Scientist: The target is the fungal guanyl-specific ribonuclease U1: QGGVSVNCGGTYYSSTQVNRAINNAKSGQYSSTGYPHTYNNYEGFDFSDYCDGPYKEYPLKTSSSGYTGGSPGADRVVYDSNDGTFCGAITHTGASGNNFVQCSY

The starting binder is a nanobody: EVQLVESGGGVVQPGGSLRLSCAASGFTIIDYEMSWVRQAPGKGPEWVSSILAGNGVTYYADSVKGRFTISRDNSKNTLYLQMNSLRPEDTALYYCAREAPGGSDEYDKSSQGTLVTVSS

A model of the two together, with the target as the first chain:
Amino acid sequence: QGGVSVNCGGTYYSSTQVNRAINNAKSGQYSSTGYPHTYNNYEGFDFSDYCDGPYKEYPLKTSSSGYTGGSPGADRVVYDSNDGTFCGAITHTGASGNNFVQCSY
Amino acid sequence: EVQLVESGGGVVQPGGSLRLSCAASGFTIIDYEMSWVRQAPGKGPEWVSSILAGNGVTYYADSVKGRFTISRDNSKNTLYLQMNSLRPEDTALYYCAREAPGGSDEYDKSSQGTLVTVSS
């Protein structure tokens, strides 16, 4: 199964890139960055087509290594903290302040 | 021509403050994610802080949270780093950088850097 690709405010992430972000998050290797961390979903996005939560978020990057440190950028994958299942993707692009909007997928 | 020119480095005692400036030309600073990066002697580059394009959401490395503040003045096309409560381990060459667009974690322009030395 190839998984889910996403488009966040015009930036495309392949399913490989999305899965790499989740795998980096699950590895714990980069936790000194402050990621992954709980995503509370105060915006009320409906991820129920993919997972039930609890949710964590991790930065999405197009680079071959994915996010391993540095600026987290605008884009995040949201995944189920219990089993690593993809839940959705969110972005600051197009949102006000520290808020998110959903990416397309 | 895209240029980034930083200033404001120097020698300060522990607990002191400095404000770094990074003047941009050849592009509009609000259109790009901008970052401060530092490189201590004998070490690789360490990301310090970023401010996102557009809405200006800010992020900080854990080592500087609560002490450093990134900001920009879009009318002057200038990025700033206010550094408070400086420590000897903050000693490094500091430079500003523009992130390549499209979710990359790569910088496509960087300044030459300004030395900050924190010593008693």
């Amino acid at each position: 199964q190839g998984g889910v690709s996403v488009n966040c405010g015009g930036t495309y992430y392949s399913s490989t890139q999305v899965n790499r972000a989740i795998n980096n998050a699950k590895s714990g290797q980069y936790s000194s960055t402050g990621y992954p961390h709980t995503y509370n979903n105060y915006e009320g996005f409906d991820f129920s087509d993919y997972c039930d939560g609890p949710y964590k978020e991790y930065p999405l990057k197009t680079s071959s290594s994915g996010y391993t440190g540095g600026s987290p950028g605008a884009d995040r994958v949201v995944y189920d903290s219990n089993d690593g299942t993809f839940c959705g993707a969110i972005t600051h692009t197009g949102a006000s302040g520290n808020n998110f909007v959903q990416c397309s997928y | 021509e895209v240029q980034l020119v930083e200033s404001g480095g120097g020698v300060v005692q522990p607990g002191g403050s400095l404000r770094l400036s990074c003047a941009a030309s050849g592009f509009t600073i609000i259109d790009y994610e901008m970052s401060w990066v530092r490189q201590a002697p004998g070490k690789g580059p360490e990301w310090v802080s970023s401010i996102l394009a557009g809405n200006g959401v800010t992020y900080y490395a854990d080592s500087v949270k609560g002490r450093f503040t990134i900001s920009r003045d879009n009318s002057k096309n200038t990025l700033y780093l206010q550094m408070n409560s400086l420590r000897p381990e903050d000693t490094a060459l500091y430079y500003c950088a523009r992130e390549a667009p499209g979710g990359s974690d790569e910088y496509d322009k960087s300044s030459q850097g300004t030395l900050v030395t924190v010593s008693s």

How does it sit, numbering each chain sequentially rather than by antibody convention?

Colleague: Every structure and outcome here is computed, not measured. The nanobody mainly meets target loops. Its Trp47 rests on the target's Gly70 and Ser71, and its Leu52 on Gly73, Ala74 and His92. Binder residues Glu33, Asn55, Tyr59, Gly103 and Asp105 supply hydrogen bonds.

Scientist: Val57, in the binder's CDR2 loop, grazes target His92, Gly97 and Asn98. What's the verdict on Val57Ser?

Colleague: Unfavorable: weaker predicted binding. No reliable pose emerges, so the cause is unclear.

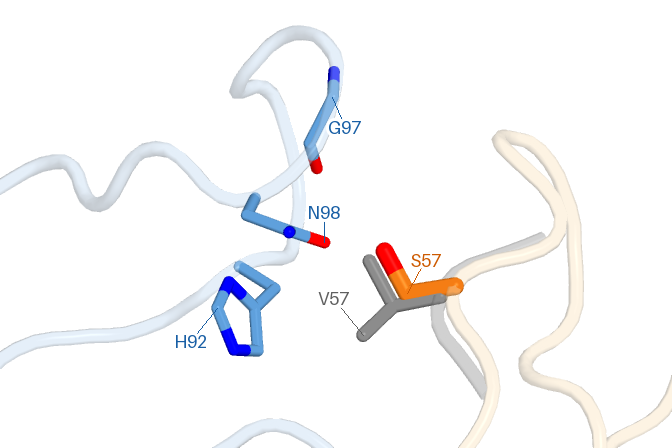
Val57Ser overlaid on the parent's pose, with the old side chain gray, the new orange, and target His92, Gly97 and Asn98 blue. Each close-up shows one of several predicted models, with close polar atoms joined by dashes; the description keeps to bonds found in a majority of the models.

Scientist: In CDR3, Gly103 bonds backbone to backbone with target Thr62, while Ser104 brushes Lys61 and Thr62. How would Gly103Val with Ser104Gln change engagement?

Colleague: Predicted engagement is about unchanged. The mutant's placement is uncertain, and the parent stays.

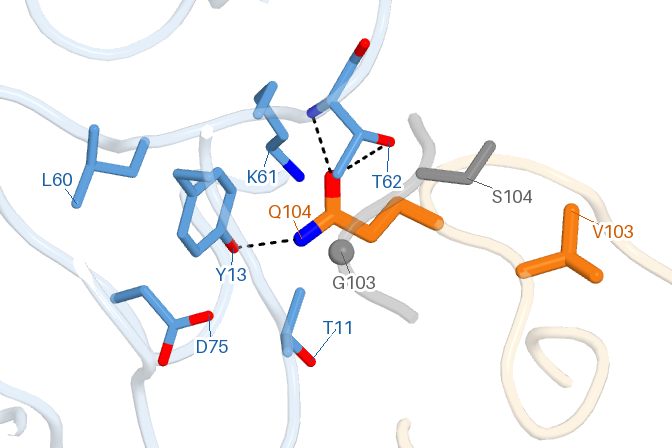
Gly103Val and Ser104Gln near target Thr11, Tyr13, Lys61 and Thr62.

Scientist: Leu52 covers target Gly73, Ala74 and His92; Asp105 touches target Lys61 and hydrogen-bonds to Ser63. Would Leu52Trp with Asp105Glu bind better or worse?

Colleague: Worse than the parent, by prediction. Added bulk may fit poorly, but there is no dependable pose, and neither mutation can be singled out.

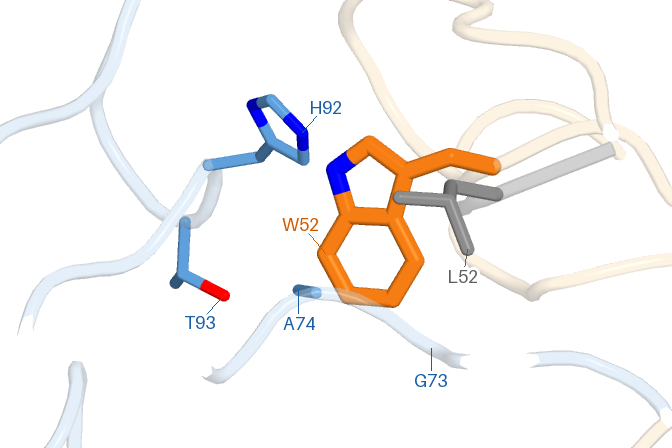
Leu52Trp beside target Gly73, Ala74 and His92.

Scientist: Ser104 only skims target Lys61 and Thr62. Is Ser104Asp expected to increase affinity?

Colleague: No, a decrease is expected, despite the nearby positive lysine. No trustworthy structure explains it.

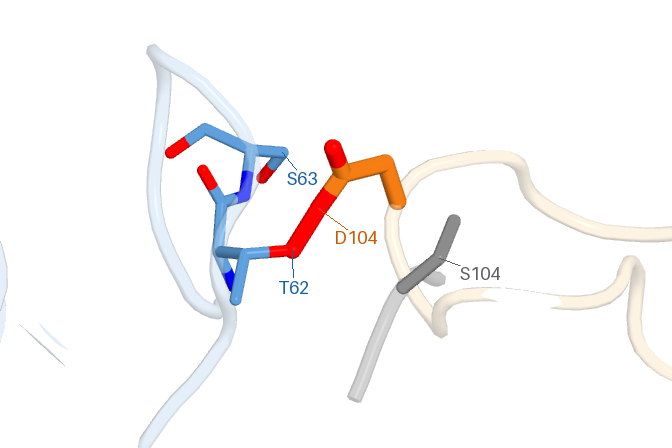
Ser104Asp near target Thr62 and Ser63.

Scientist: Tyr59, at CDR2's end, lies against target Pro72 and hydrogen-bonds to Arg76 and His92. Val57 grazes target His92, Gly97 and Asn98. What's the outcome of Val57His with Tyr59Phe?

Colleague: A predicted improvement, making this the parent. His57 meets target His92 and Asn98, hydrogen-bonding to the latter. Phe59 gives up tyrosine's hydrogen bonds but covers Pro72 and Gly73, and binder Asn55 gains a bond to target Ala95's backbone. Closer packing may help, though the credit belongs to the pair.

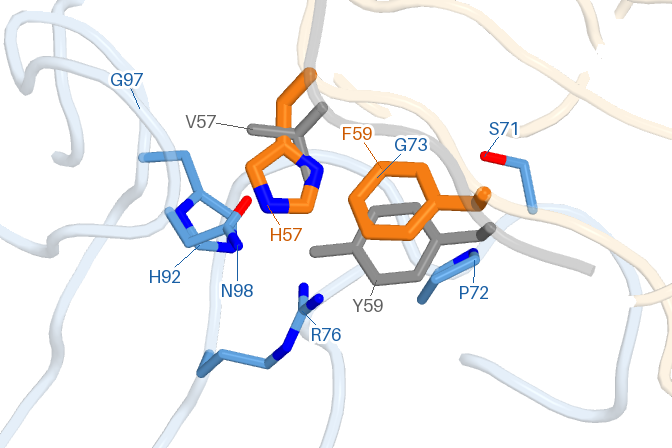
Val57His and Tyr59Phe among target Pro72, Gly73, Arg76, His92 and Asn98.

Scientist: CDR2's Asn55 now bonds to the backbones of target His92 and Ala95. How would Asn55Trp change engagement?

Colleague: It strengthens modelled engagement and is kept. Trp55 lies against target Ser96 and Gly97, while His57 loses its Asn98 bond and Phe59 its Gly73 contact. A broad ring over this loop probably outweighs the lost bonds.

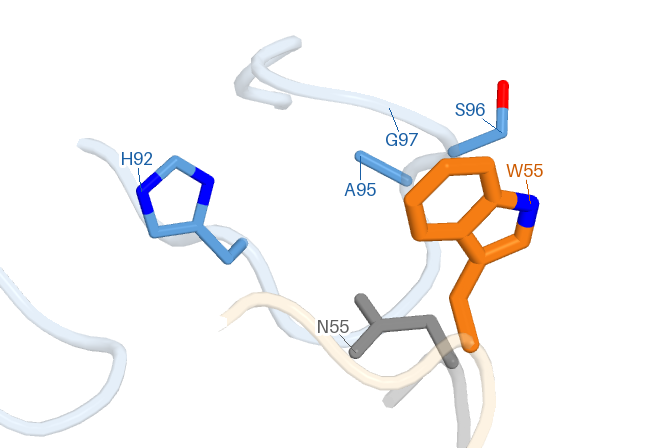
Asn55Trp beside target His92, Ala95, Ser96 and Gly97.

Scientist: With that ring on Ser96 and Gly97, would Trp55Thr bind better or worse?

Colleague: Worse, the prediction says. Threonine just reaches target Ala95 and seems too small to cover the loop.

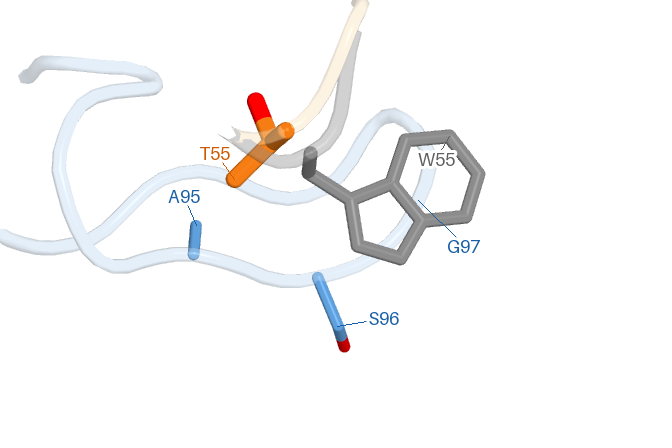
Trp55Thr near target Ala95, Ser96 and Gly97.

Scientist: Phe59 rests on target Pro72. Is Phe59Ile expected to raise affinity?

Colleague: No, a large drop is expected. The pose is unresolved, but a branched side chain may replace a flat ring against proline poorly.

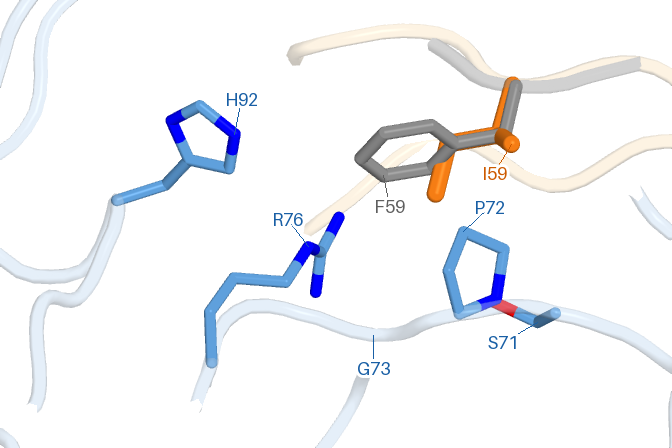
Phe59Ile overlaid on the parent's pose near target Pro72, Gly73 and Arg76.

Scientist: Gly103 holds target Thr62 through backbone alone. What's the outcome of Gly103His?

Colleague: A computed improvement, carried forward. His103 keeps those bonds, touches target Thr11, and hydrogen-bonds to Thr11, Tyr13 and Asp75. Its ring can donate and accept hydrogen bonds, which likely suits this polar patch. Meanwhile Phe59 regains target Gly73, and His57 loses a bond to His92 and packing against Gly97.

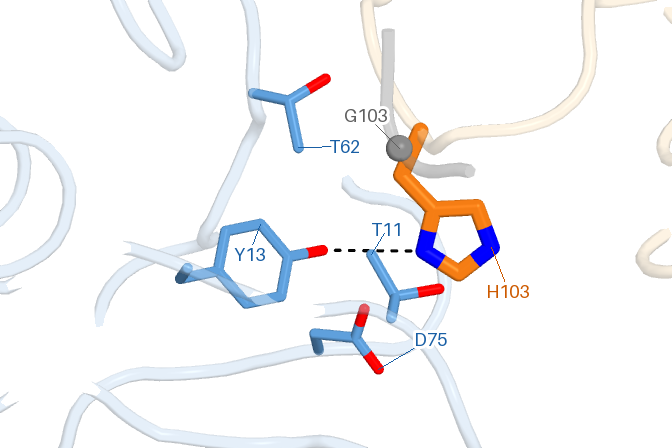
Gly103His among target Thr11, Tyr13, Thr62 and Asp75.

Scientist: CDR2's Leu52 spans target Gly73, Ala74 and His92. What's the verdict on Leu52Ile?

Colleague: Unfavorable: weaker predicted binding. Isoleucine keeps Gly73 and Ala74 but misses His92, although binder His57 picks up target Gly97. Branching nearer the backbone probably costs reach.

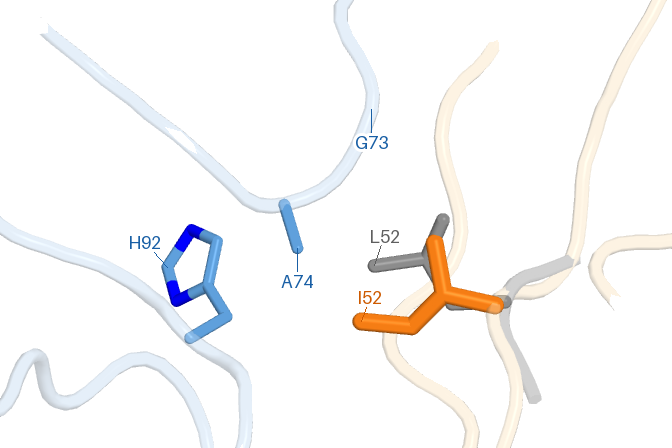
Leu52Ile beside target Gly73, Ala74 and His92.

Scientist: In CDR3, Gly102's backbone bonds to target Thr62. How would Gly102Thr change engagement?

Colleague: It leaves modelled engagement about the same, so glycine stays. The bond survives, presumably because it needs no side chain. Binder Ser104 trades its Thr62 bond for contact with target Ser63.

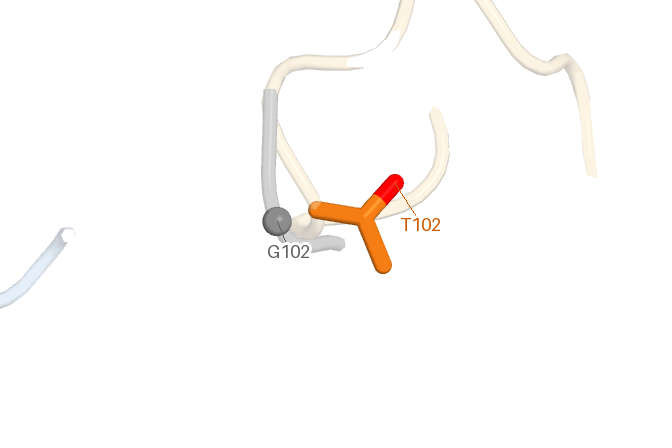
Gly102Thr, with no target residue close enough to draw.

Scientist: Phe59 covers target Pro72 and Gly73. Would Phe59Trp bind better or worse?

Colleague: Far worse, by prediction. Tryptophan touches both, but binder Leu52 loses Gly73. The larger ring may disturb its neighbors, though the contacts hardly explain so large a drop.

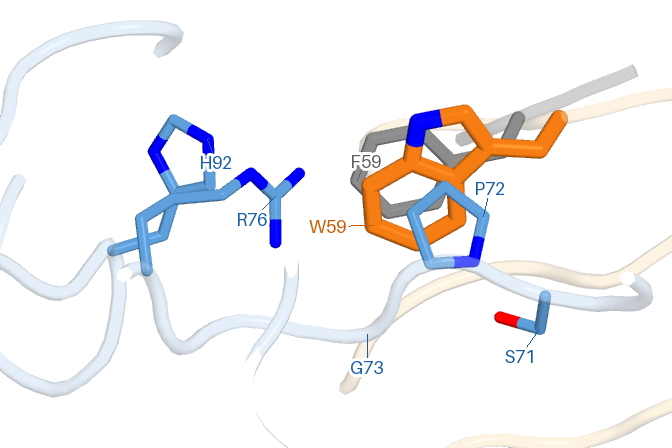
Phe59Trp near target Pro72, Gly73 and Arg76.

Scientist: From the same Pro72 and Gly73 contacts, is Phe59Pro expected to increase affinity?

Colleague: No, a steep decrease is expected. Proline keeps only Pro72. Binder Trp55 shifts from target Gly97 to Ala95, and His103 and Ser104 each lose a backbone bond to Thr62. Proline may distort the binder's strand, besides removing the aromatic ring.

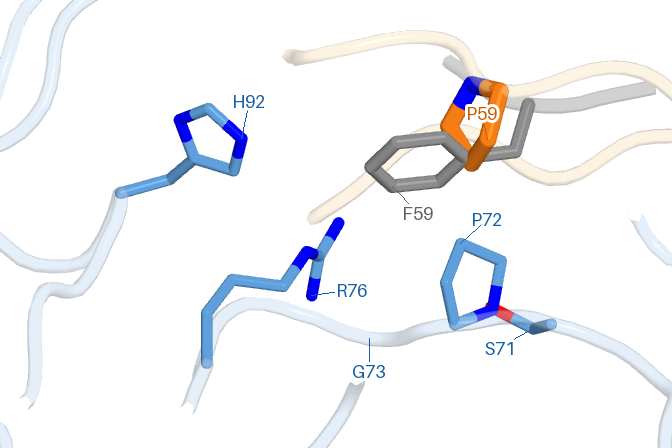
Phe59Pro near target Pro72, Gly73 and Arg76.

Scientist: Ser50, at CDR2's base, hydrogen-bonds to target Ser71. What's the outcome of Ser50Asn?

Colleague: A large predicted reduction. Asparagine still bonds to Ser71, but binder Trp47 loses target Pro72, and Ser104 its Thr62 bond. Perhaps there is little room for a bigger residue.

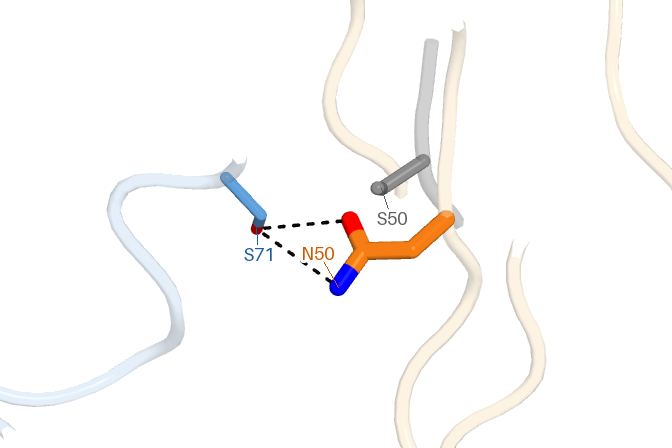
Ser50Asn beside target Ser71.

Scientist: CDR3's Asp105 lies against target Lys61, forming a salt bridge. What's the verdict on Asp105Glu alone?

Colleague: Very unfavorable: much weaker computed binding. Glutamate touches Lys61 but loses the bridge. The charge is identical, so the extra carbon probably misplaces it.

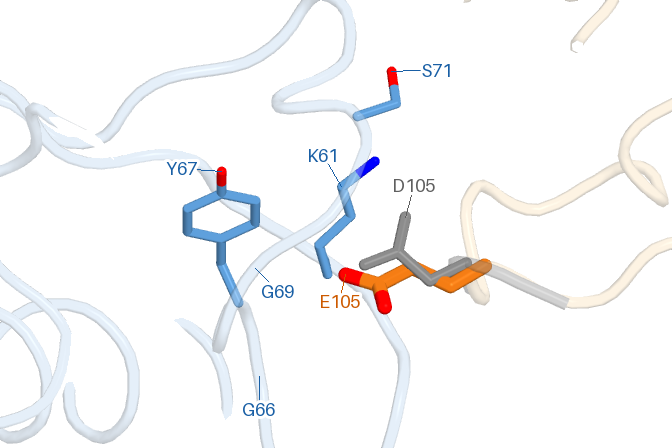
Asp105Glu near target Lys61, Tyr67 and Ser71.

Scientist: CDR1's Glu33 hydrogen-bonds to target Ser71. How would Glu33Asp change engagement?

Colleague: Predicted engagement hardly moves, and the parent stays. The shorter aspartate makes no lasting contact, and Phe59 loses target Gly73, suggesting that neither interaction contributes much.

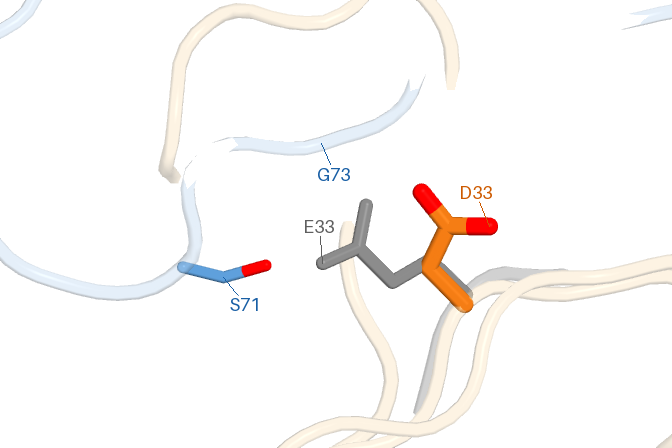
Glu33Asp near target Ser71 and Gly73.

Scientist: His57 touches target His92 and Asn98 and bonds to Gly97's backbone. Would His57Gln bind better or worse?

Colleague: Better, by prediction, so it becomes the parent. Gln57 keeps His92 and bonds to the backbones of both Ala95 and Gly97, though the Asn98 contact goes and Phe59 loses Gly73. The flexible amide plausibly matches this loop's exposed backbone better.

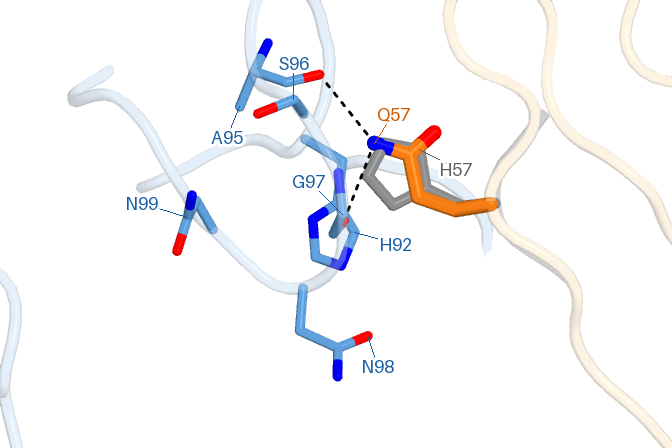
His57Gln among target His92, Ala95, Gly97 and Asn98.

Scientist: Ser50 now just brushes target Ser71, while His103 bonds to target Thr11, Tyr13, Thr62 and Asp75. Is Ser50Leu with His103Thr expected to increase affinity?

Colleague: No, a large decrease is expected, with no reliable pose. Crowding at 50, losing histidine's bonds, or both could be responsible.

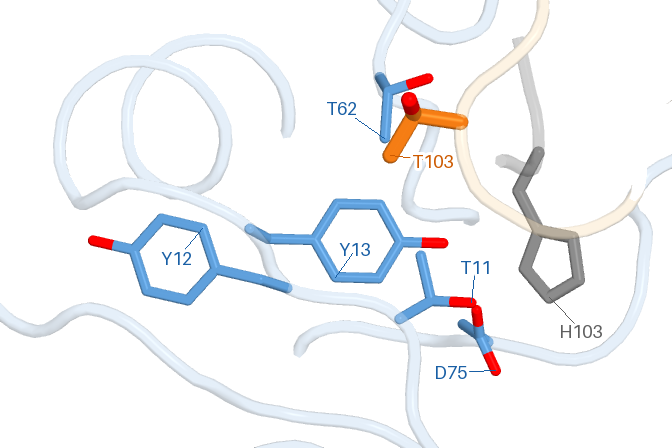
His103Thr overlaid on the parent's pose near target Thr11, Tyr13, Thr62 and Asp75.

Scientist: Which design comes out best overall?

Colleague: The one carrying Asn55Trp, Val57Gln, Tyr59Phe and Gly103His, which has a confidently modelled interface and is predicted to bind far better than the start: EVQLVESGGGVVQPGGSLRLSCAASGFTIIDYEMSWVRQAPGKGPEWVSSILAGWGQTFYADSVKGRFTISRDNSKNTLYLQMNSLRPEDTALYYCAREAPGHSDEYDKSSQGTLVTVSS

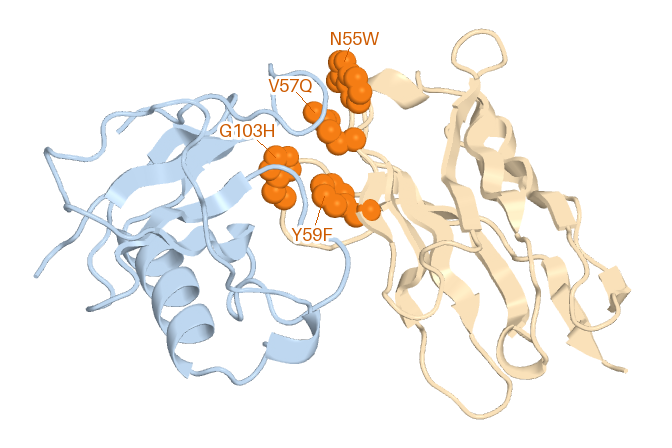
The final complex, with the target pale blue, the binder pale orange and side chains that differ from the start as orange spheres.

Scientist: So what does this target want from a binder?

Colleague: The predictions favor covering its loops and hydrogen-bonding to their backbone. On the binder, that means a broad ring at 55 over target Ser96 and Gly97, glutamine at 57 reaching Ala95 and Gly97, and phenylalanine at 59 on Pro72, with Trp47 and Leu52 completing the packing. In CDR3, they favor histidine at 103 for the target's polar Thr11, Tyr13 and Asp75, backbone bonds to Thr62, and a short acidic side chain at 105 for Lys61.

Positions 33 and 102 tolerate the substitutions tried. The predictions disfavor threonine at 55, serine at 57, aspartate at 104, enlarging Ser50, and isoleucine, tryptophan or proline at 59. Even Leu52Ile and Asp105Glu lose ground, so preserve shape and reach as well as chemistry.